# Antibody Fv variants against Defective in cullin neddylation protein

The target was Defective in cullin neddylation protein, from Pentapetalae.

Target sequence: MRKHYLSQFLSLFMLLSPFFPGSEEKQKSIDIESICQLLDLVLGSHFQAQVDYFNEYLKIQSDYKVINMDQWMGFYRFCNEISFPDFSNYDPELAWPLILDNFVEWMRAERT

Starting Fv, numbered sequentially along each chain: VH: QVQLVQSGAEVKKPGASVKVSCKASGYISKGDLIHWVRQAPGQGLEWMGYILFKNGYAKYNEKFRGKATMTSDTSASTAYMELSSLRSDDTAVYYCARSKLVLNPMDYWGQGTTVTVSS VL: DIVMTQSPSTLSASVGDRVTITCKASQDVYKFLAWYQQKPGKAPKLLISDATSLQSGVPSRFSGSGSGTEFTLTISSLQPDDFATYFCQQYFYLLNTFGQGTKLEIK

Predicted starting complex, target first:
Amino acid sequence: MRKHYLSQFLSLFMLLSPFFPGSEEKQKSIDIESICQLLDLVLGSHFQAQVDYFNEYLKIQSDYKVINMDQWMGFYRFCNEISFPDFSNYDPELAWPLILDNFVEWMRAERT
Amino acid sequence: QVQLVQSGAEVKKPGASVKVSCKASGYISKGDLIHWVRQAPGQGLEWMGYILFKNGYAKYNEKFRGKATMTSDTSASTAYMELSSLRSDDTAVYYCARSKLVLNPMDYWGQGTTVTVSS
Amino acid sequence: DIVMTQSPSTLSASVGDRVTITCKASQDVYKFLAWYQQKPGKAPKLLISDATSLQSGVPSRFSGSGSGTEFTLTISSLQPDDFATYFCQQYFYLLNTFGQGTKLEIK
Repeated sequence: MRKHYLSQFLSLFMLLSPFFPGSEEKQKSIDIESICQLLDLVLGSHFQAQVDYFNEYLKIQSDYKVINMDQWMGFYRFCNEISFPDFSNYDPELAWPLILDNFVEWMRAERT
Repeated sequence: QVQLVQSGAEVKKPGASVKVSCKASGYISKGDLIHWVRQAPGQGLEWMGYILFKNGYAKYNEKFRGKATMTSDTSASTAYMELSSLRSDDTAVYYCARSKLVLNPMDYWGQGTTVTVSS
Repeated sequence: DIVMTQSPSTLSASVGDRVTITCKASQDVYKFLAWYQQKPGKAPKLLISDATSLQSGVPSRFSGSGSGTEFTLTISSLQPDDFATYFCQQYFYLLNTFGQGTKLEIK
């Protein structure tokens, strides 16, 4: 049940991200303000806590002005695979996008 | 180490607006939240939302969208909450409270500001 | 949305009694639950964080337990100063939620 729902959610996420019907070229990245709204819309009901904290992180940090497809997909995979909020199975030596390494470090530092 | 001092009691007529202030003394980090919490007479605590103090981003309880507006002035170390189109059922004590953003409770509270809406 | 439900709504007890207040969350909030004490005309005061951790200056007769969806505040030997209303609050989700409160009355 959960895996099937997540797979359908991923499919919807991919469809919404690449195209807006009408007149525009396919976008390769999305600005922070727009991505926060899109994350709320697409992932917010299923991964409410992860999305809320990641969106607050995105509003505070200054290293990233846009989010690309790899980062977007990386966050979706992160929500599915990583223990939240303790990150007990997060390994920064694996191929996670750097923004997620930074997010995990921020979460740990702000907790104390 | 943080103290929150709120503005004084307000008496307003229906339809008016009110702006409550919450001045922080002590150190406020960029990850600190200022929450606003309402308590109607004889009732429990109702979370209205927070503002991320250093950058002014606000998150609202859906119930208060369009009613409340939260702002901050970092140079004055002050958060504000404005209530618009006041009604008699907006009569309450309004608290500000601080938490750190990540998985922290409200550890410091203001003294409360009584807002009375009557004709 | 996360609903926090306290029981009982009102509790009458005598000095020296052991008192237990329960808080239930509609979803898993792990250990991220706080207890507040509020006396009439005063702001709430944080008593317990992370379900079990007493704040500095809080008497040791107060204790918290639980995780996930069920939590308990216990006062081991009730004192006259403990007459107050007690609130639980979850802070796992940024959309914060308080329980409705438990009024503790001295019998």

All structures and binding outcomes here came from computation, not from experiment.

## Heavy Leu52 to His

Heavy Leu52, in CDR-H2, lay against target Ile60 and was mutated to His. The variant ranked better than the starting design and became the baseline. His52 gave up that contact for a hydrogen bond to target Glu56, suggesting that a donor for this carboxylate was worth more than hydrophobic packing alone.

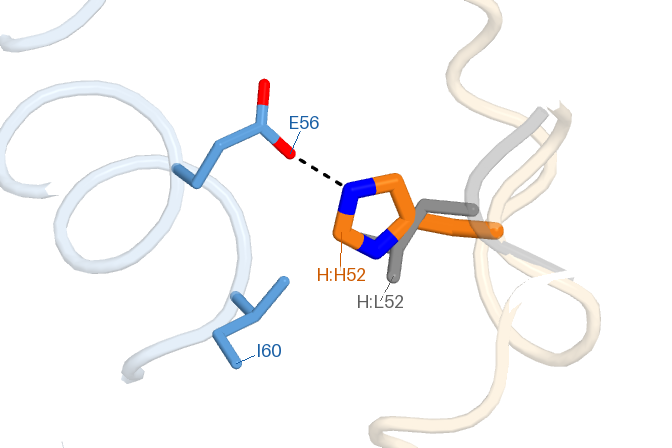
Heavy Leu52 (gray) to His (orange), with target Glu56 and Ile60 in blue. Here and below, any dashes link polar atoms that lie close in one sampled model; the text goes by what most predictions agree on, which may be fewer bonds.

## Light Tyr30 to Phe

In CDR-L1, light Tyr30 grazed target Phe84. Changing it to Phe left the ranking about level, so the baseline stood. The new ring rested on target Pro85, and the missing hydroxyl appeared to matter little.

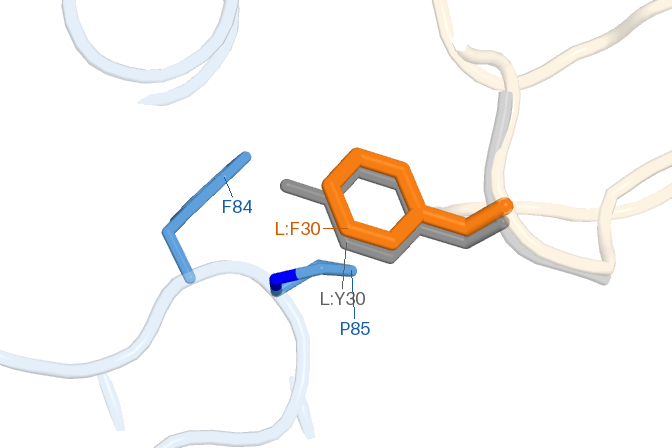
Light Tyr30 to Phe, beside target Phe84 and Pro85.

## Heavy His52 to Asn, Asn55 to Ile and Leu101 to Asn

Heavy His52, hydrogen-bonded to target Glu56, became Asn. Heavy Asn55, brushing target Lys59 and Ile60, became Ile, and heavy Leu101, a CDR-H3 residue against target Glu56 and Trp106, became Asn. The combination scored below the baseline and was dropped.

Ile55 packed against target Ile60 and Asn101 still met target Trp106, but Asn52 made no hydrogen bond. Heavy Val102 and Leu103 also lost some packing. Either loss could have contributed.

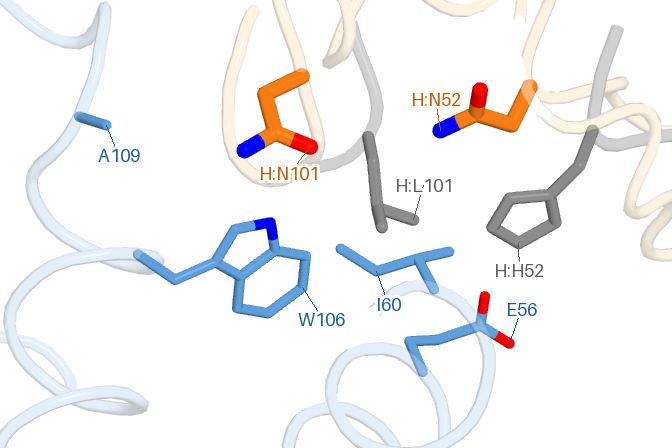
Heavy Leu101 to Asn and His52 to Asn, with target Glu56, Ile60, Trp106 and Ala109.

## Heavy His52 to Tyr and light Phe32 to Tyr

Tyrosine replaced both heavy His52, the partner of target Glu56, and light Phe32, which touched target Pro85 and Arg111 from CDR-L1. This variant ranked better, and both mutations were kept.

Heavy Tyr52 preserved the hydrogen bond while packing against target Glu56 and Ile60, and heavy Lys59 gained a salt bridge to that glutamate. Light Tyr32 retained only target Pro85. Tyr52 plausibly combined what Leu and His had offered separately, though neither mutation was tested alone.

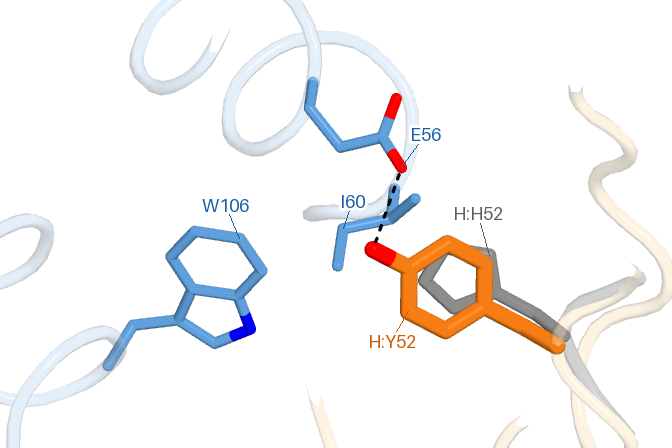
Heavy His52 to Tyr, with the old binder laid onto the new pose, near target Glu56, Ile60 and Trp106.

## Heavy Lys100 to Leu, Leu101 to Ser and Val102 to Ala

Along CDR-H3, heavy Lys100 skimmed target Glu110 and Thr112, heavy Leu101 lay against target Trp106 and Glu110, and heavy Val102 against target Tyr53 and Trp106. They became Leu, Ser and Ala, respectively. The result ranked worse and was discarded.

Leu100 stayed peripheral, Ser101 hydrogen-bonded to the backbone of target Glu110, and Ala102 kept only target Tyr53. Neither shortened side chain packed against the target's tryptophan, a likely cost.

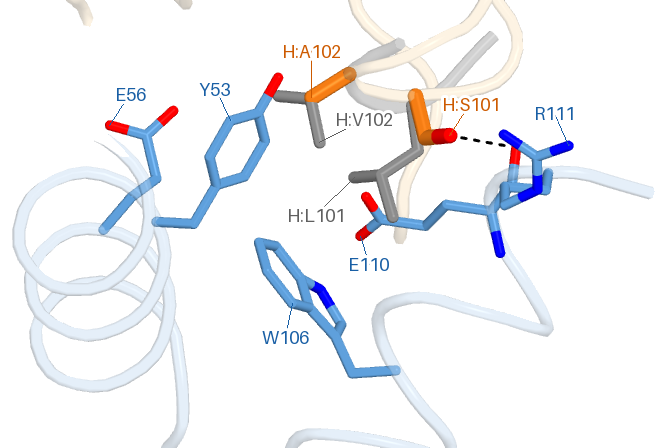
Heavy Val102 to Ala and Leu101 to Ser, with target Tyr53, Trp106 and Glu110.

## Heavy Tyr52 to Thr

Heavy Tyr52, which bonded to target Glu56 and covered target Ile60, was changed to Thr. This scored below the baseline, so Tyr stayed. Thr52 only grazed Ile60, its hydroxyl probably too near the backbone to reach the carboxylate. Heavy Tyr57 picked up a hydrogen bond to target Glu56, apparently without making up the difference.

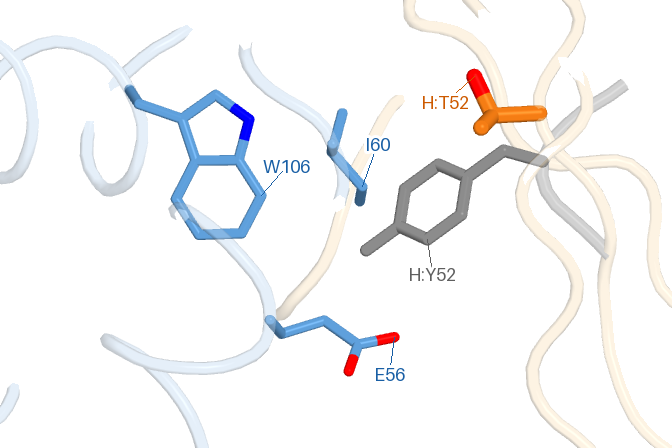
Heavy Tyr52 to Thr, with target Glu56, Ile60 and Trp106.

## Light Tyr93 to Ser

Light Tyr93, in CDR-L3, made only glancing contact with target Gln48 and Ala49. With Ser in its place, the design scored above the baseline and replaced it. Ser93 merely brushed target Tyr53, so the contacts did not explain the gain.

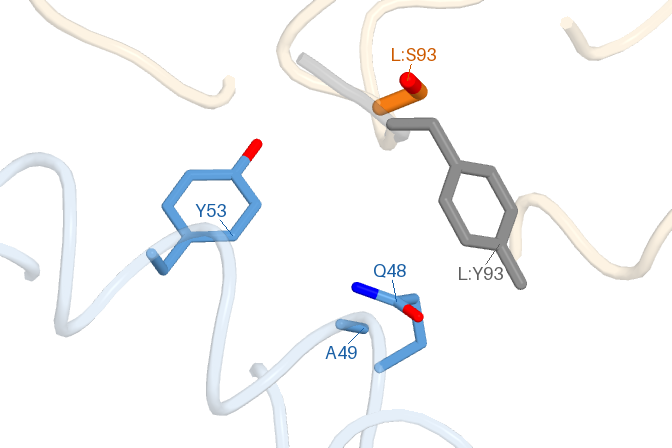
Light Tyr93 to Ser, near target Gln48, Ala49 and Tyr53.

## Heavy Gly31 to Asn, heavy Leu101 to His and light Tyr30 to Phe

Heavy Gly31, in CDR-H1, had no consistent target contact and became Asn. Heavy Leu101, now against target Trp106 and Ala109, became His, while light Tyr30, now on target Pro85, became Phe. Together they ranked better, and all entered the baseline.

Asn31 hydrogen-bonded to target Trp106, and His101 bonded to that residue's backbone while keeping leucine's packing. Phe30 remained on the proline. The added polar contacts offered a plausible explanation, although neither heavy mutation was isolated.

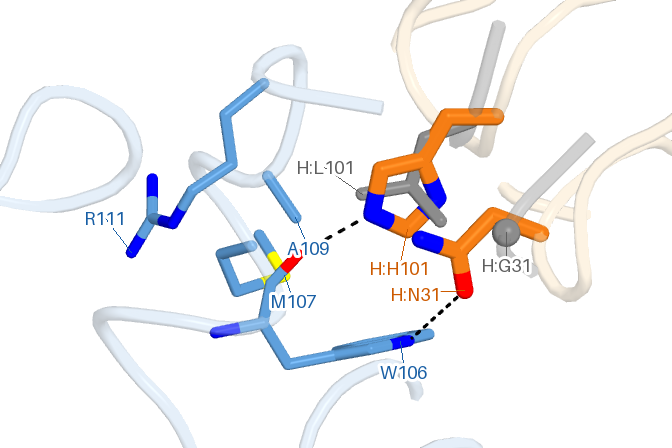
Heavy Leu101 to His and Gly31 to Asn, with target Trp106, Met107, Ala109 and Arg111.

## Heavy Asn104 to Arg

Heavy Asn104, a CDR-H3 residue without a lasting target contact, was mutated to Arg. The variant ranked about the same and was not kept. Arg104 hydrogen-bonded to the backbones of target Ala109 and Glu110, and light Asp50 gained a salt bridge to target Arg111. However, the two arginines sat close together, and their repulsion may have offset these gains.

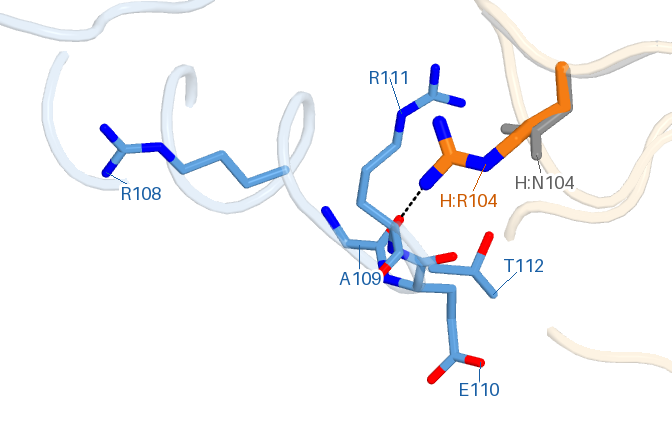
Heavy Asn104 to Arg, beside the target stretch from Arg108 to Thr112.

## Heavy Asn104 to Thr

The same unengaged heavy Asn104 was changed to Thr. The ranking hardly moved, and Asn remained. Thr104 likewise found no steady partner, consistent with a tolerant position, although heavy Leu103 gained packing against target Arg111.

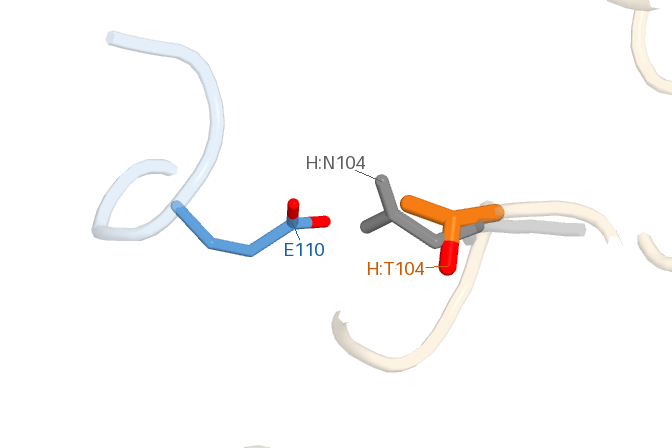
Heavy Asn104 to Thr, with target Glu110.

## Heavy Tyr52 to Val, Lys59 to Arg and His101 to Gly

In CDR-H2, heavy Tyr52 and Lys59 held target Glu56 by a hydrogen bond and a salt bridge, while heavy His101 engaged target Trp106 and Ala109. They became Val, Arg and Gly, respectively. The variant scored below the baseline and was set aside.

Val52 kept only target Ile60, Gly101 scarcely reached target Ala109, and heavy Asn31 lost its bond to target Trp106. Arg59 preserved the salt bridge but approached the target's own positively charged Lys59. Lost hydrogen bonds, reduced packing and repulsion could all have played a part.

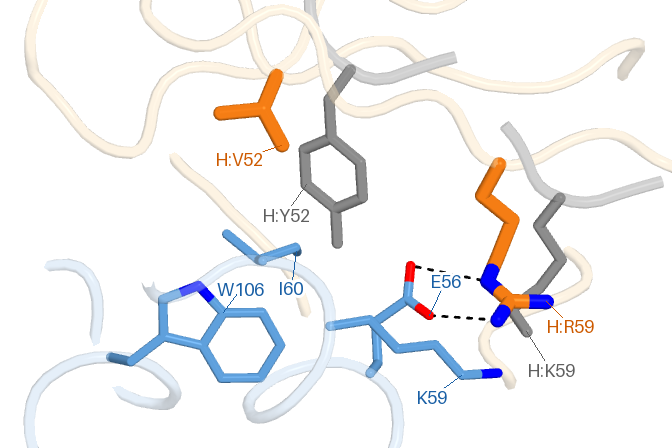
Heavy Tyr52 to Val and Lys59 to Arg, with target Glu56, Lys59, Ile60 and Trp106.

## Heavy Lys59 to Tyr

Heavy Lys59, salt-bridged to target Glu56, was replaced by Tyr. The design scored about level with the baseline, which was retained. Tyr59 only brushed the glutamate, while heavy Tyr50 gained packing against it. The salt bridge seemed dispensable, perhaps because neighboring tyrosines already supplied hydrogen bonds.

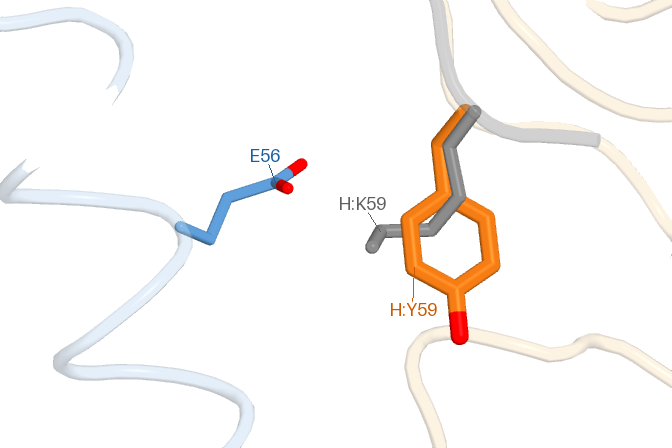
Heavy Lys59 to Tyr, with target Glu56.

## Heavy Asn31 to Met and light Leu94 to Met

Methionine replaced heavy Asn31, hydrogen-bonded to target Trp106, and light Leu94, which lay against target Asp52, Tyr53 and Glu56 from CDR-L3. The pair ranked worse and was dropped. Met94 kept the same partners, whereas Met31 touched the tryptophan without bonding to it. That lost bond was a likely cause, but the light mutation could not be excluded.

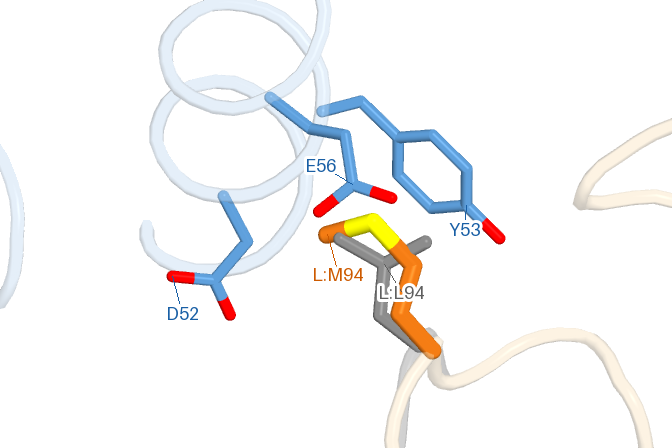
Light Leu94 to Met, with target Asp52, Tyr53 and Glu56.

## Heavy His101 to Tyr

Heavy His101 bonded to the backbone of target Trp106 and packed against it and target Ala109. Mutating it to Tyr put the design below the baseline, so His stayed. Tyr101 kept those contacts and added another hydrogen bond to the tryptophan, but heavy Asn31 lost its own. The larger ring may have displaced a more favorable interaction.

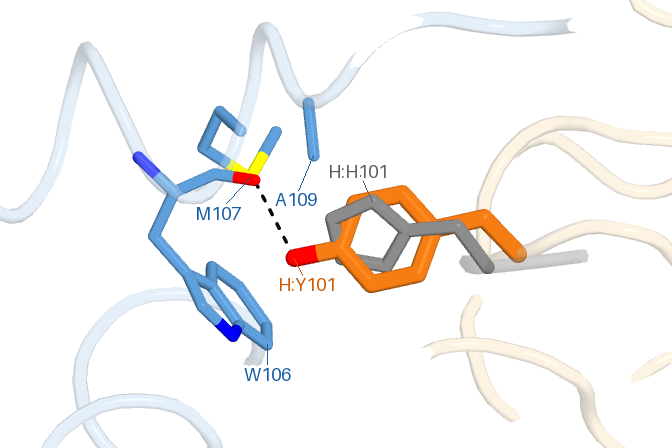
Heavy His101 to Tyr, with target Trp106, Met107 and Ala109.

## Heavy Tyr52 to Phe and light Ser93 to Gly

Heavy Tyr52, bonded to target Glu56, became Phe, and light Ser93, at the fringe of target Tyr53, became Gly. This variant ranked worse, and neither mutation was kept. Phe52 packed against target Glu56, Ile60 and Trp106 but had no hydroxyl to donate a hydrogen bond, while Gly93 stayed peripheral. The missing bond fit the earlier pattern at heavy position 52, though glycine's flexibility might also have mattered.

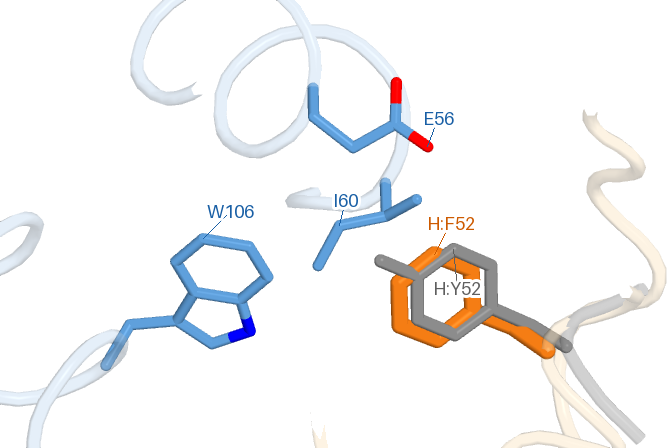
Heavy Tyr52 to Phe, with target Glu56, Ile60 and Trp106.

## Heavy Asn55 to Glu

Heavy Asn55, which skimmed target Ile60 from CDR-H2, was mutated to Glu. The ranking was essentially unchanged, and the baseline stood. Glu55 remained just as marginal, its charge apparently finding no partner.

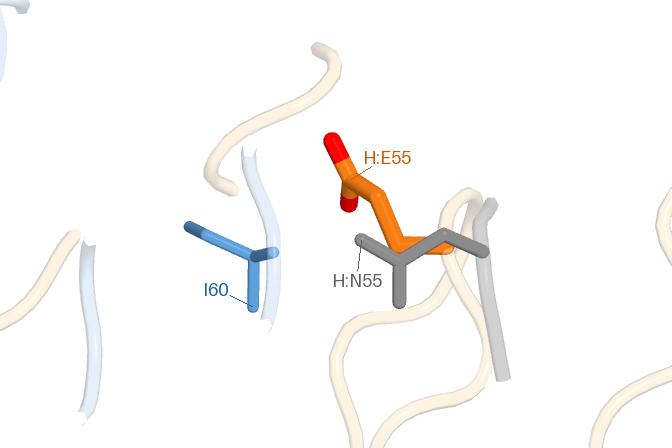
Heavy Asn55 to Glu, near target Ile60.

## The final design and what the predictions favored

The best design carried heavy Gly31 to Asn, Leu52 to Tyr and Leu101 to His, with light Tyr30 to Phe, Phe32 to Tyr and Tyr93 to Ser. It ranked far better than the start, and its interface was predicted with confidence.

Final sequence: VH: QVQLVQSGAEVKKPGASVKVSCKASGYISKNDLIHWVRQAPGQGLEWMGYIYFKNGYAKYNEKFRGKATMTSDTSASTAYMELSSLRSDDTAVYYCARSKHVLNPMDYWGQGTTVTVSS VL: DIVMTQSPSTLSASVGDRVTITCKASQDVFKYLAWYQQKPGKAPKLLISDATSLQSGVPSRFSGSGSGTEFTLTISSLQPDDFATYFCQQYFSLLNTFGQGTKLEIK

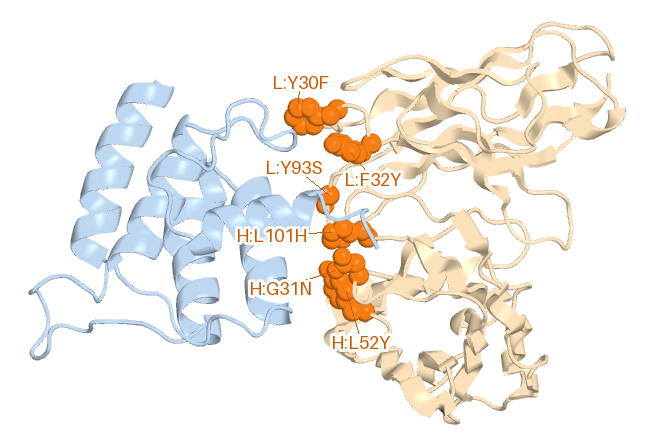
The whole final complex, with the target pale blue, the binder pale orange and side chains that differ from the start as orange spheres.

At the target's helical Glu56 and Ile60, the predictions favored a side chain that both packed and donated a hydrogen bond: heavy Tyr52, alongside heavy Tyr50 and Tyr57. Around target Trp106, they favored polar heavy Asn31 and His101 beside hydrophobic heavy Val102. Target Tyr53, Phe84 and Pro85 were covered by nonpolar and aromatic residues, namely heavy Leu103 and light Phe30, Tyr32, Phe92 and Leu94, although Leu103 and Phe92 were never varied.

Ser was preferred to Tyr at light position 93, while heavy positions 55, 59 and 104 tolerated the mutations tried singly, without benefit. The changes to avoid, judging partly from combined mutations, were removing the hydrogen bond at heavy position 52, shrinking heavy positions 101 and 102, and disturbing the bond from heavy Asn31 to target Trp106.